Student: Which surface of the target, a thioesterase domain-containing protein from Enterococcaceae, does this minibinder cover?

Target: MHLLDYLNIETTELSKSKVVLTMKIEDFHKQPYGILHGGMNGILIETACSLGANEQLDKSSYAVGIDLQINHLKGVPNGILTTVATPDRIGQSIQVWEGKIFNEIGEMIAVGRCTLVSRKIKNNEGASTPPFSKQ

Starting binder: DPDLTEEDVERRRKQRNRQETDALFDAVDRFMAAGLEVVGVRLGEAGDEFVFTFEFADGTTAEVRAPIHLQ

The predicted pose of the binder on its target:
């Protein structure tokens, strides 16, 4: 079971130009005193940006997050959060994505951006990809 | 007006982010043309400048500064 499944984060849109995640706030997302853990904003934004960055790439490459900047704007005790990531700049080796989190009434509770570097899957593709293991 | 205040903050953030992104990609393009593979970068600011610290695949680093012009 992957981290997103444990955290009940659902991907509701996934494309090269937009990623949307939804998450209903549960007790396990919260600080002991009942508001959303600030680290959840980071997980949501980086995940959405990383998913979008990987959609931009061929199967021979993957994206690695190397910088994440977040502004936490509002604390949220309950409800459904919607995270939206859109590309800021797509380059050959580096991508920048912007992420925004909204509460149920459309207020932005966090905004951030993620810088990602493209890396090729190991040049021994035969050992880890179809020619060696699947032909 | 709260909507105007939020839009002013958003507008200034977008301006800053565009300038940072432009400077970042200009630097990356130059490093790649020189045969350097970027594997990391730290994005920062000092005074009226962006300060980028790049890490390359060969373990070396470089610092790049670029001006910030917000209106």
């Amino acid at each position: 079971m992957h981290l997103l499944d444990y955290l009940n984060i659902e991907t509701t849109e996934l494309s090269k130009s937009k990623v949307v995640l939804t998450m209903k706030i549960e007790d396990f997302h919260k600080q002991p005193y009942g508001i959303l853990h600030g680290g959840m904003n980071g997980i949501l934004i980086e995940t959405a940006c990383s998913l979008g960055a990987n959609e931009q790439l061929d199967k021979s490459s993957y994206a690695v997050g190397i910088d994440l900047q977040i502004n936490h704007l509002k604390g949220v005790p309950n409800g459904i959060l919607t995270t939206v990531a859109t590309p800021d700049r797509i380059g050959q080796s580096i991508q920048v994505w912007e992420g925004k989190i909204f509460n149920e009434i459309g207020e932005m509770i966090a905004v951030g951006r993620c810088t990602l570097v493209s890396r090729k899957i190991k040049n021994n593709e035969g050992a880890s990809t179809p020619p060696f293991s699947k032909q | 007006d709260p909507d105007l205040t939020e839009e002013d903050v958003e507008r200034r953030r977008k301006q800053r982010n565009r300038q940072e992104t432009d400077a970042l990609f200009d630097a990356v393009d130059r490093f790649m043309a020189a045969g350097l593979e970027v594997v990391g970068v730290r994005l920062g600011e000092a005074g009226d400048e962006f300060v980028f610290t790049f890490e390359f695949a060969d373990g070396t680093t470089a610092e790049v500064r670029a001006p910030i012009h917000l209106q």

Tutor: It covers several strands and a loop, where the target's hydrophobic I66, I94 and V96 lie among charged residues such as R89 and R113. The binder meets them with a helix and a strand. All structures and binding effects here are computed estimates that experiments would have to confirm.

Student: With the starting binder as the reference, how does N17H+F25W+V39W fare?

Tutor: It is strongly disfavored by the calculation. In the binder's helix, N17 rests against target R113 and F25 against R89, G91, I94 and V96, while strand residue V39 makes a backbone hydrogen bond to R119. The candidate has no reliable pose. Added bulk may be responsible, but no single mutation can be blamed.

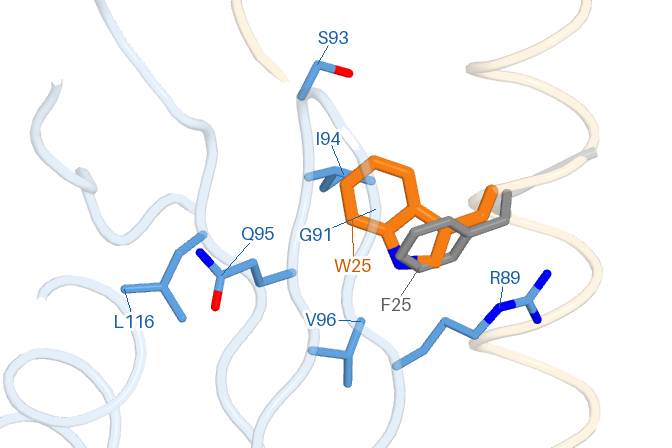
F25W overlaid on the reference pose near R89, I94 and V96, with the old side chain gray, the new one orange and target residues blue. Dashes in these pictures mark polar contacts in a single prediction; the description keeps to bonds found in a majority of the models.

Student: What about E20W+T21W+D22W?

Tutor: The calculation disfavors it heavily. Binder E20 and D22 form salt bridges with target R113 and R89, and T21 hydrogen-bonds to D88 and R113. Tryptophans cannot reproduce that charge pairing, which may explain why no dependable pose emerges.

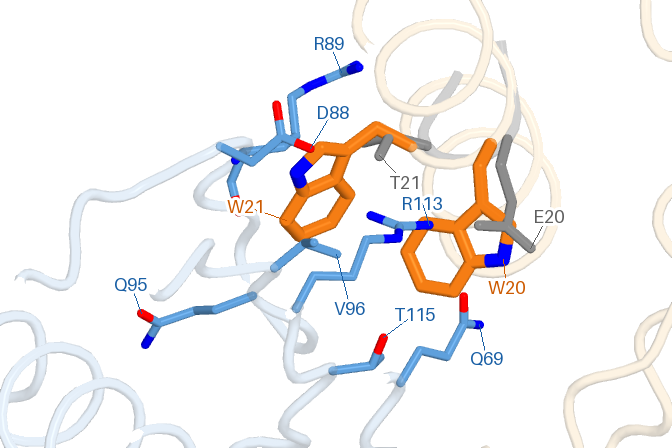
T21W and E20W overlaid on the reference pose near target D88, R89 and R113.

Student: And F25Y alone?

Tutor: That is disfavored, and the binder's placement becomes uncertain. Tyrosine adds only a hydroxyl, so the largely nonpolar site around target I94 and V96 may lack room or a partner for it.

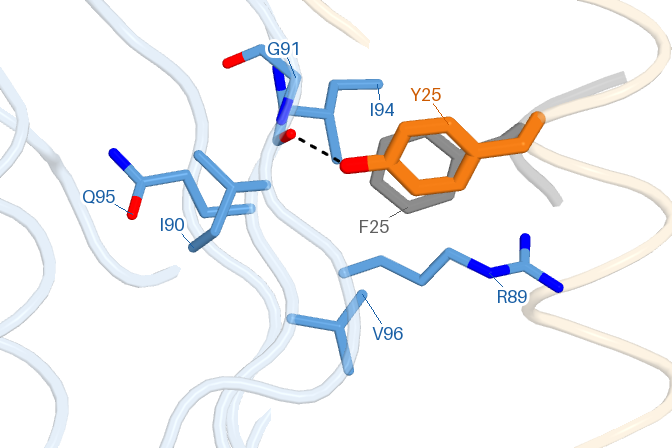
F25Y beside target R89, I94 and V96.

Student: How does R13K+F25W do?

Tutor: It is strongly disfavored, with no trustworthy pose. Binder R13, on the helix, pairs with target E98 and touches V111. Lysine keeps the charge, so I suspect the larger ring at 25, though the two effects aren't separated.

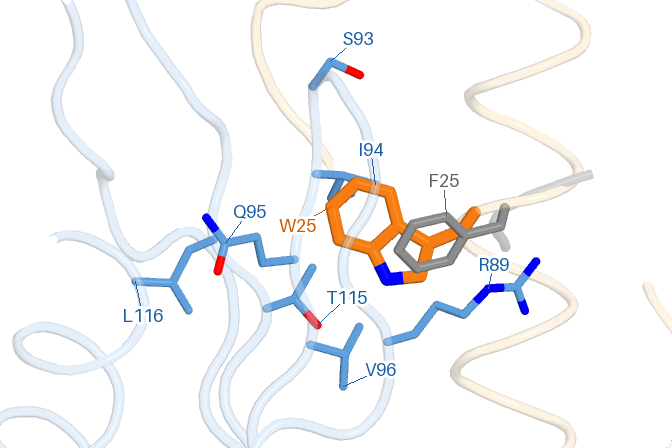
F25W overlaid on the reference pose near target R89, I94 and V96.

Student: What does E20M do?

Tutor: The calculation disfavors it and cannot place the binder reliably. Methionine removes the charge that pairs with target R113, a plausible cause.

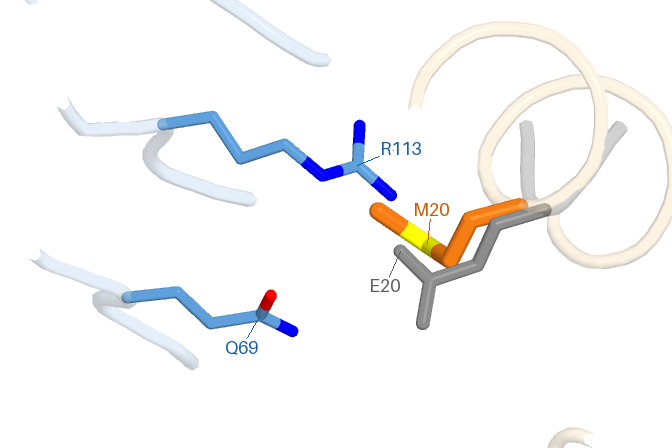
E20M overlaid on the reference pose near target Q69 and R113.

Student: And M32E?

Tutor: This candidate is favored and becomes the reference. The methionine, in the binder's helix, only grazes target Q92 and S93, whereas glutamate hydrogen-bonds to S93, apparently suiting this polar loop. Binder R16 also no longer sits close to the like-charged target R113.

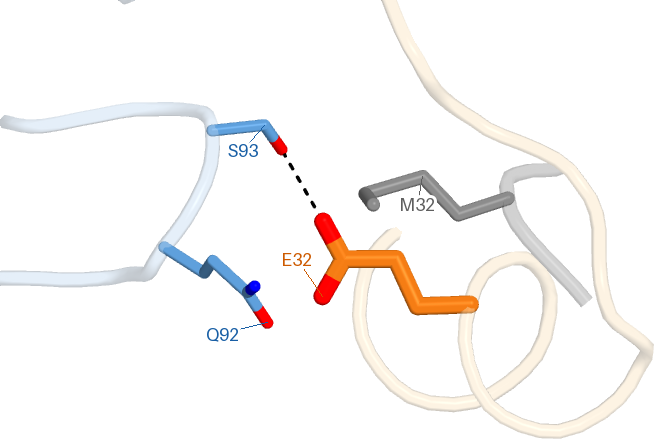
M32E beside target Q92 and S93.

Student: What happens with V39E?

Tutor: The calculation is essentially indifferent, so the reference stays. The hydrogen bond to target R119 persists, as suits a bond made by the backbone. Binder E20 gains a hydrogen bond to target Q69, without evident benefit.

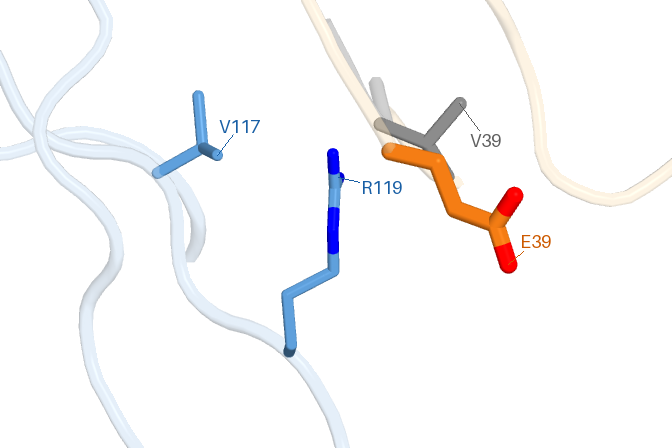
V39E near target V117 and R119.

Student: How about E20S+F25L+L43I?

Tutor: It is heavily disfavored and yields no dependable pose. Serine drops the charge facing target R113, leucine replaces the ring against I94 and V96, and isoleucine reshapes a strand residue touching D67 and T115. Any of these could contribute.

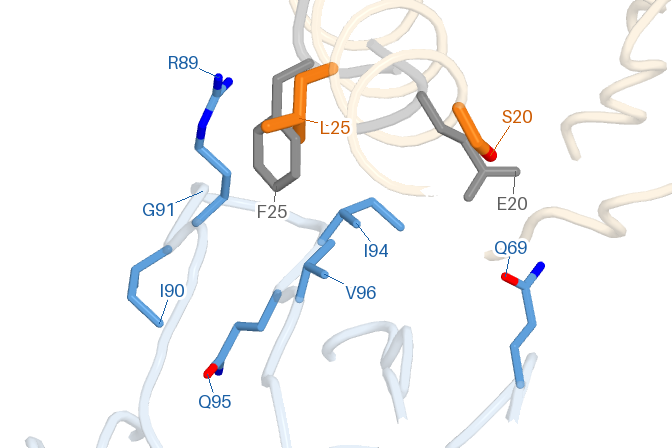
F25L and E20S near target Q69, R89, I94 and V96.

Student: And D1G+E20M?

Tutor: The calculation strongly disfavors the pair, leaving the pose uncertain. Binder D1, in the terminal loop, has no lasting target contact, so losing E20's salt bridge to target R113 is the likelier cause, consistent with E20M alone.

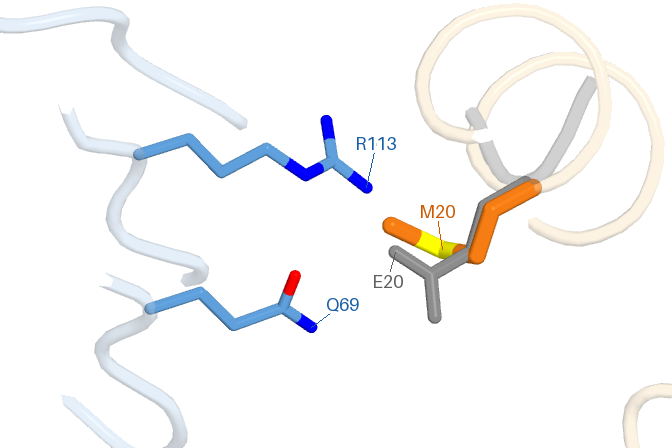
E20M overlaid on the reference pose near target Q69 and R113.

Student: What of V38I+G40N?

Tutor: It is favored, and both mutations enter the reference. Binder loop position 38 shifts its light contact from target S93 and I94 to S93 and V117, and strand position 40 from V117 to I66. Binder E32 gains a hydrogen bond to the S93 backbone and E20 one to Q69, while L24 loses contact with I94. The benefit may be indirect, and neither mutation can take sole credit.

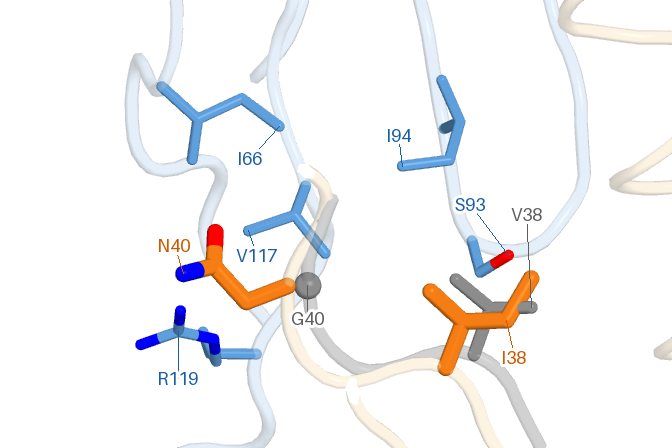
V38I and G40N near target I66, S93, I94 and V117.

Student: What does V9R do?

Tutor: It is neither favored nor disfavored, and isn't kept. This helix position makes no sustained target contact with either side chain.

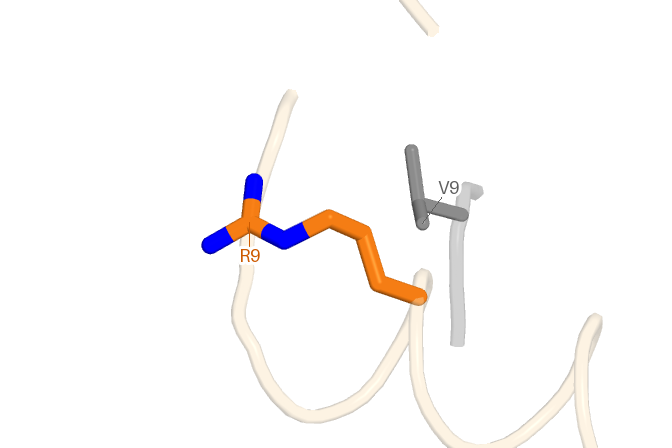
V9R, with no target residue close enough to be drawn.

Student: And V9R+R16Y+V28A?

Tutor: The calculation favors this candidate, making it the reference. Position 9 stays out of contact, Y16 gives up R16's hydrogen bond to target Q69, and A28 only brushes I94, which valine pressed against. Yet binder L24 regains I94, F25 reaches Q95 and E32 rests against Q92, while R13 leaves E98 and V111 and E20 loses Q69. Perhaps the helix settles differently. V9R alone is neutral, which points toward the other mutations without separating them.

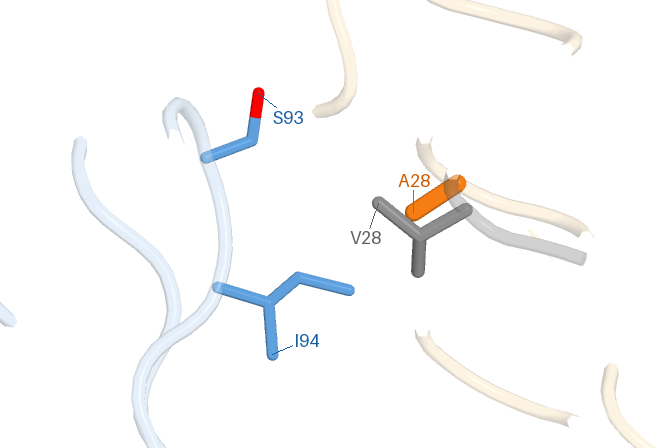
V28A near target S93 and I94.

Student: How does T21E fare?

Tutor: It comes out about level, so threonine stays. T21 touches target R89 and hydrogen-bonds to R113. Glutamate forms a salt bridge with R113 and touches V96, but also approaches the negative D88, so attraction and repulsion may cancel.

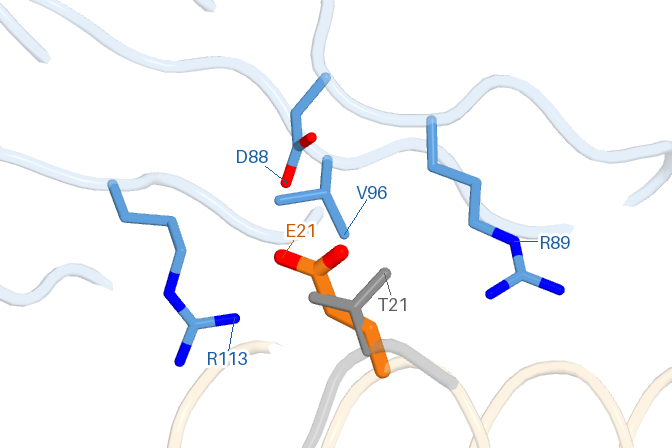
T21E among target D88, R89, V96 and R113.

Student: What about F25I+L43I?

Tutor: It is strongly disfavored by the calculation. I25 keeps target R89 and I94 but loses G91, Q95 and V96, while I43 keeps D67 and T115 but loses I66. Binder T21 picks up V96, yet the beta-branched replacements seem to fill their sites less well.

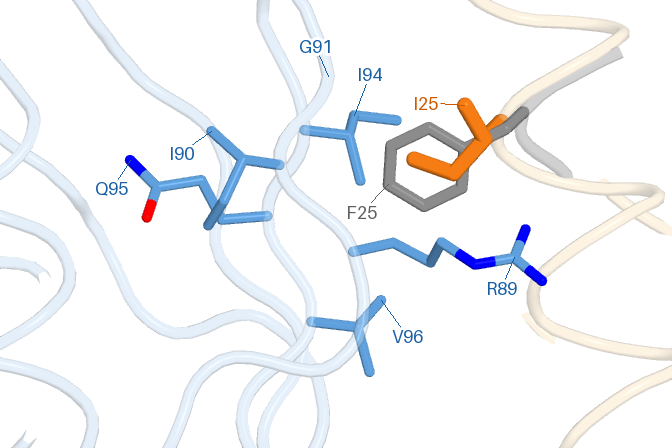
F25I near target R89, G91, I94, Q95 and V96.

Student: And R13W+V41F?

Tutor: That pair is disfavored. W13 still touches target N71 but loses arginine's hydrogen bond to it. On the binder's strand, F41 extends valine's contact with I66 to I94, T115, L116 and V117, while binder L43 loses I66. The lost interactions or crowding may outweigh the wider contact.

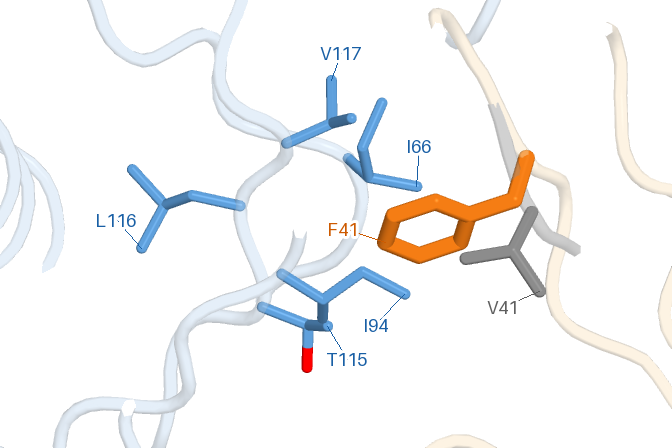
V41F among target I66, I94, T115, L116 and V117.

Student: How does L24R+F25Y do?

Tutor: The calculation disfavors it heavily and finds no reliable pose. Both original helix residues lie against target I94. Tyrosine is already disfavored alone, and putting a charge beside that hydrophobic residue probably adds to the cost.

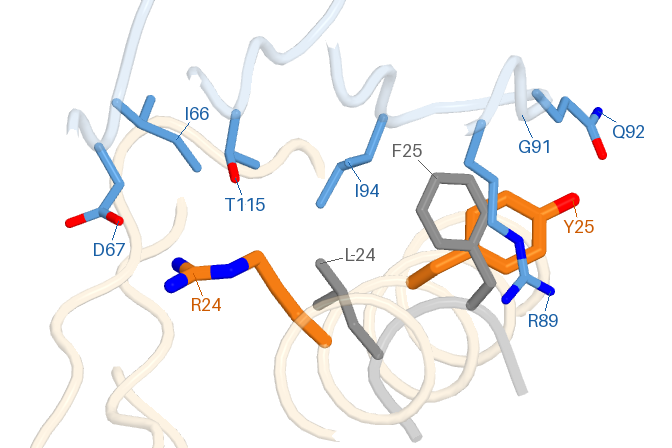
F25Y and L24R near target R89, G91 and I94.

Student: Which design is best overall, and what does this target want?

Tutor: The best carries V9R+R16Y+V28A+M32E+V38I+G40N. It is strongly favored over the start, with a confidently predicted interface.

Final binder: DPDLTEEDRERRRKQYNRQETDALFDAADRFEAAGLEIVNVRLGEAGDEFVFTFEFADGTTAEVRAPIHLQ

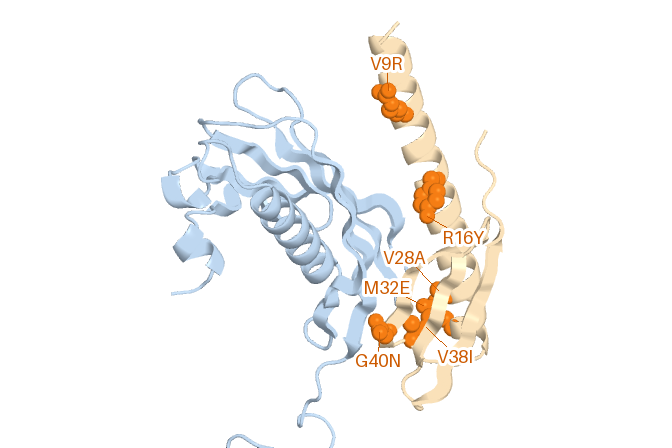
The final complex, with the target pale blue, the binder pale orange and side chains that differ from the start as orange spheres.

Tutor: The predictions favor a hydrophobic center, with binder F25 against target I94 and V96, and L24 beside it on I94. Every candidate replacing F25 is disfavored, though only tyrosine is tried alone. Along the strand, they favor keeping V41 and L43 against target I66, and the backbone bond from position 39 to R119, which tolerates valine or glutamate.

Around that center, they favor polar partners: binder E32 for target S93, D22 for R89, T21 for R113 and R13 for N71. Glutamate at 20 is worth keeping too, since earlier replacements are disfavored, although its salt bridge is not among the final contacts. The predictions argue against stripping those acidic side chains, adding polar groups to the center, or introducing large aromatics simply to touch more of the target.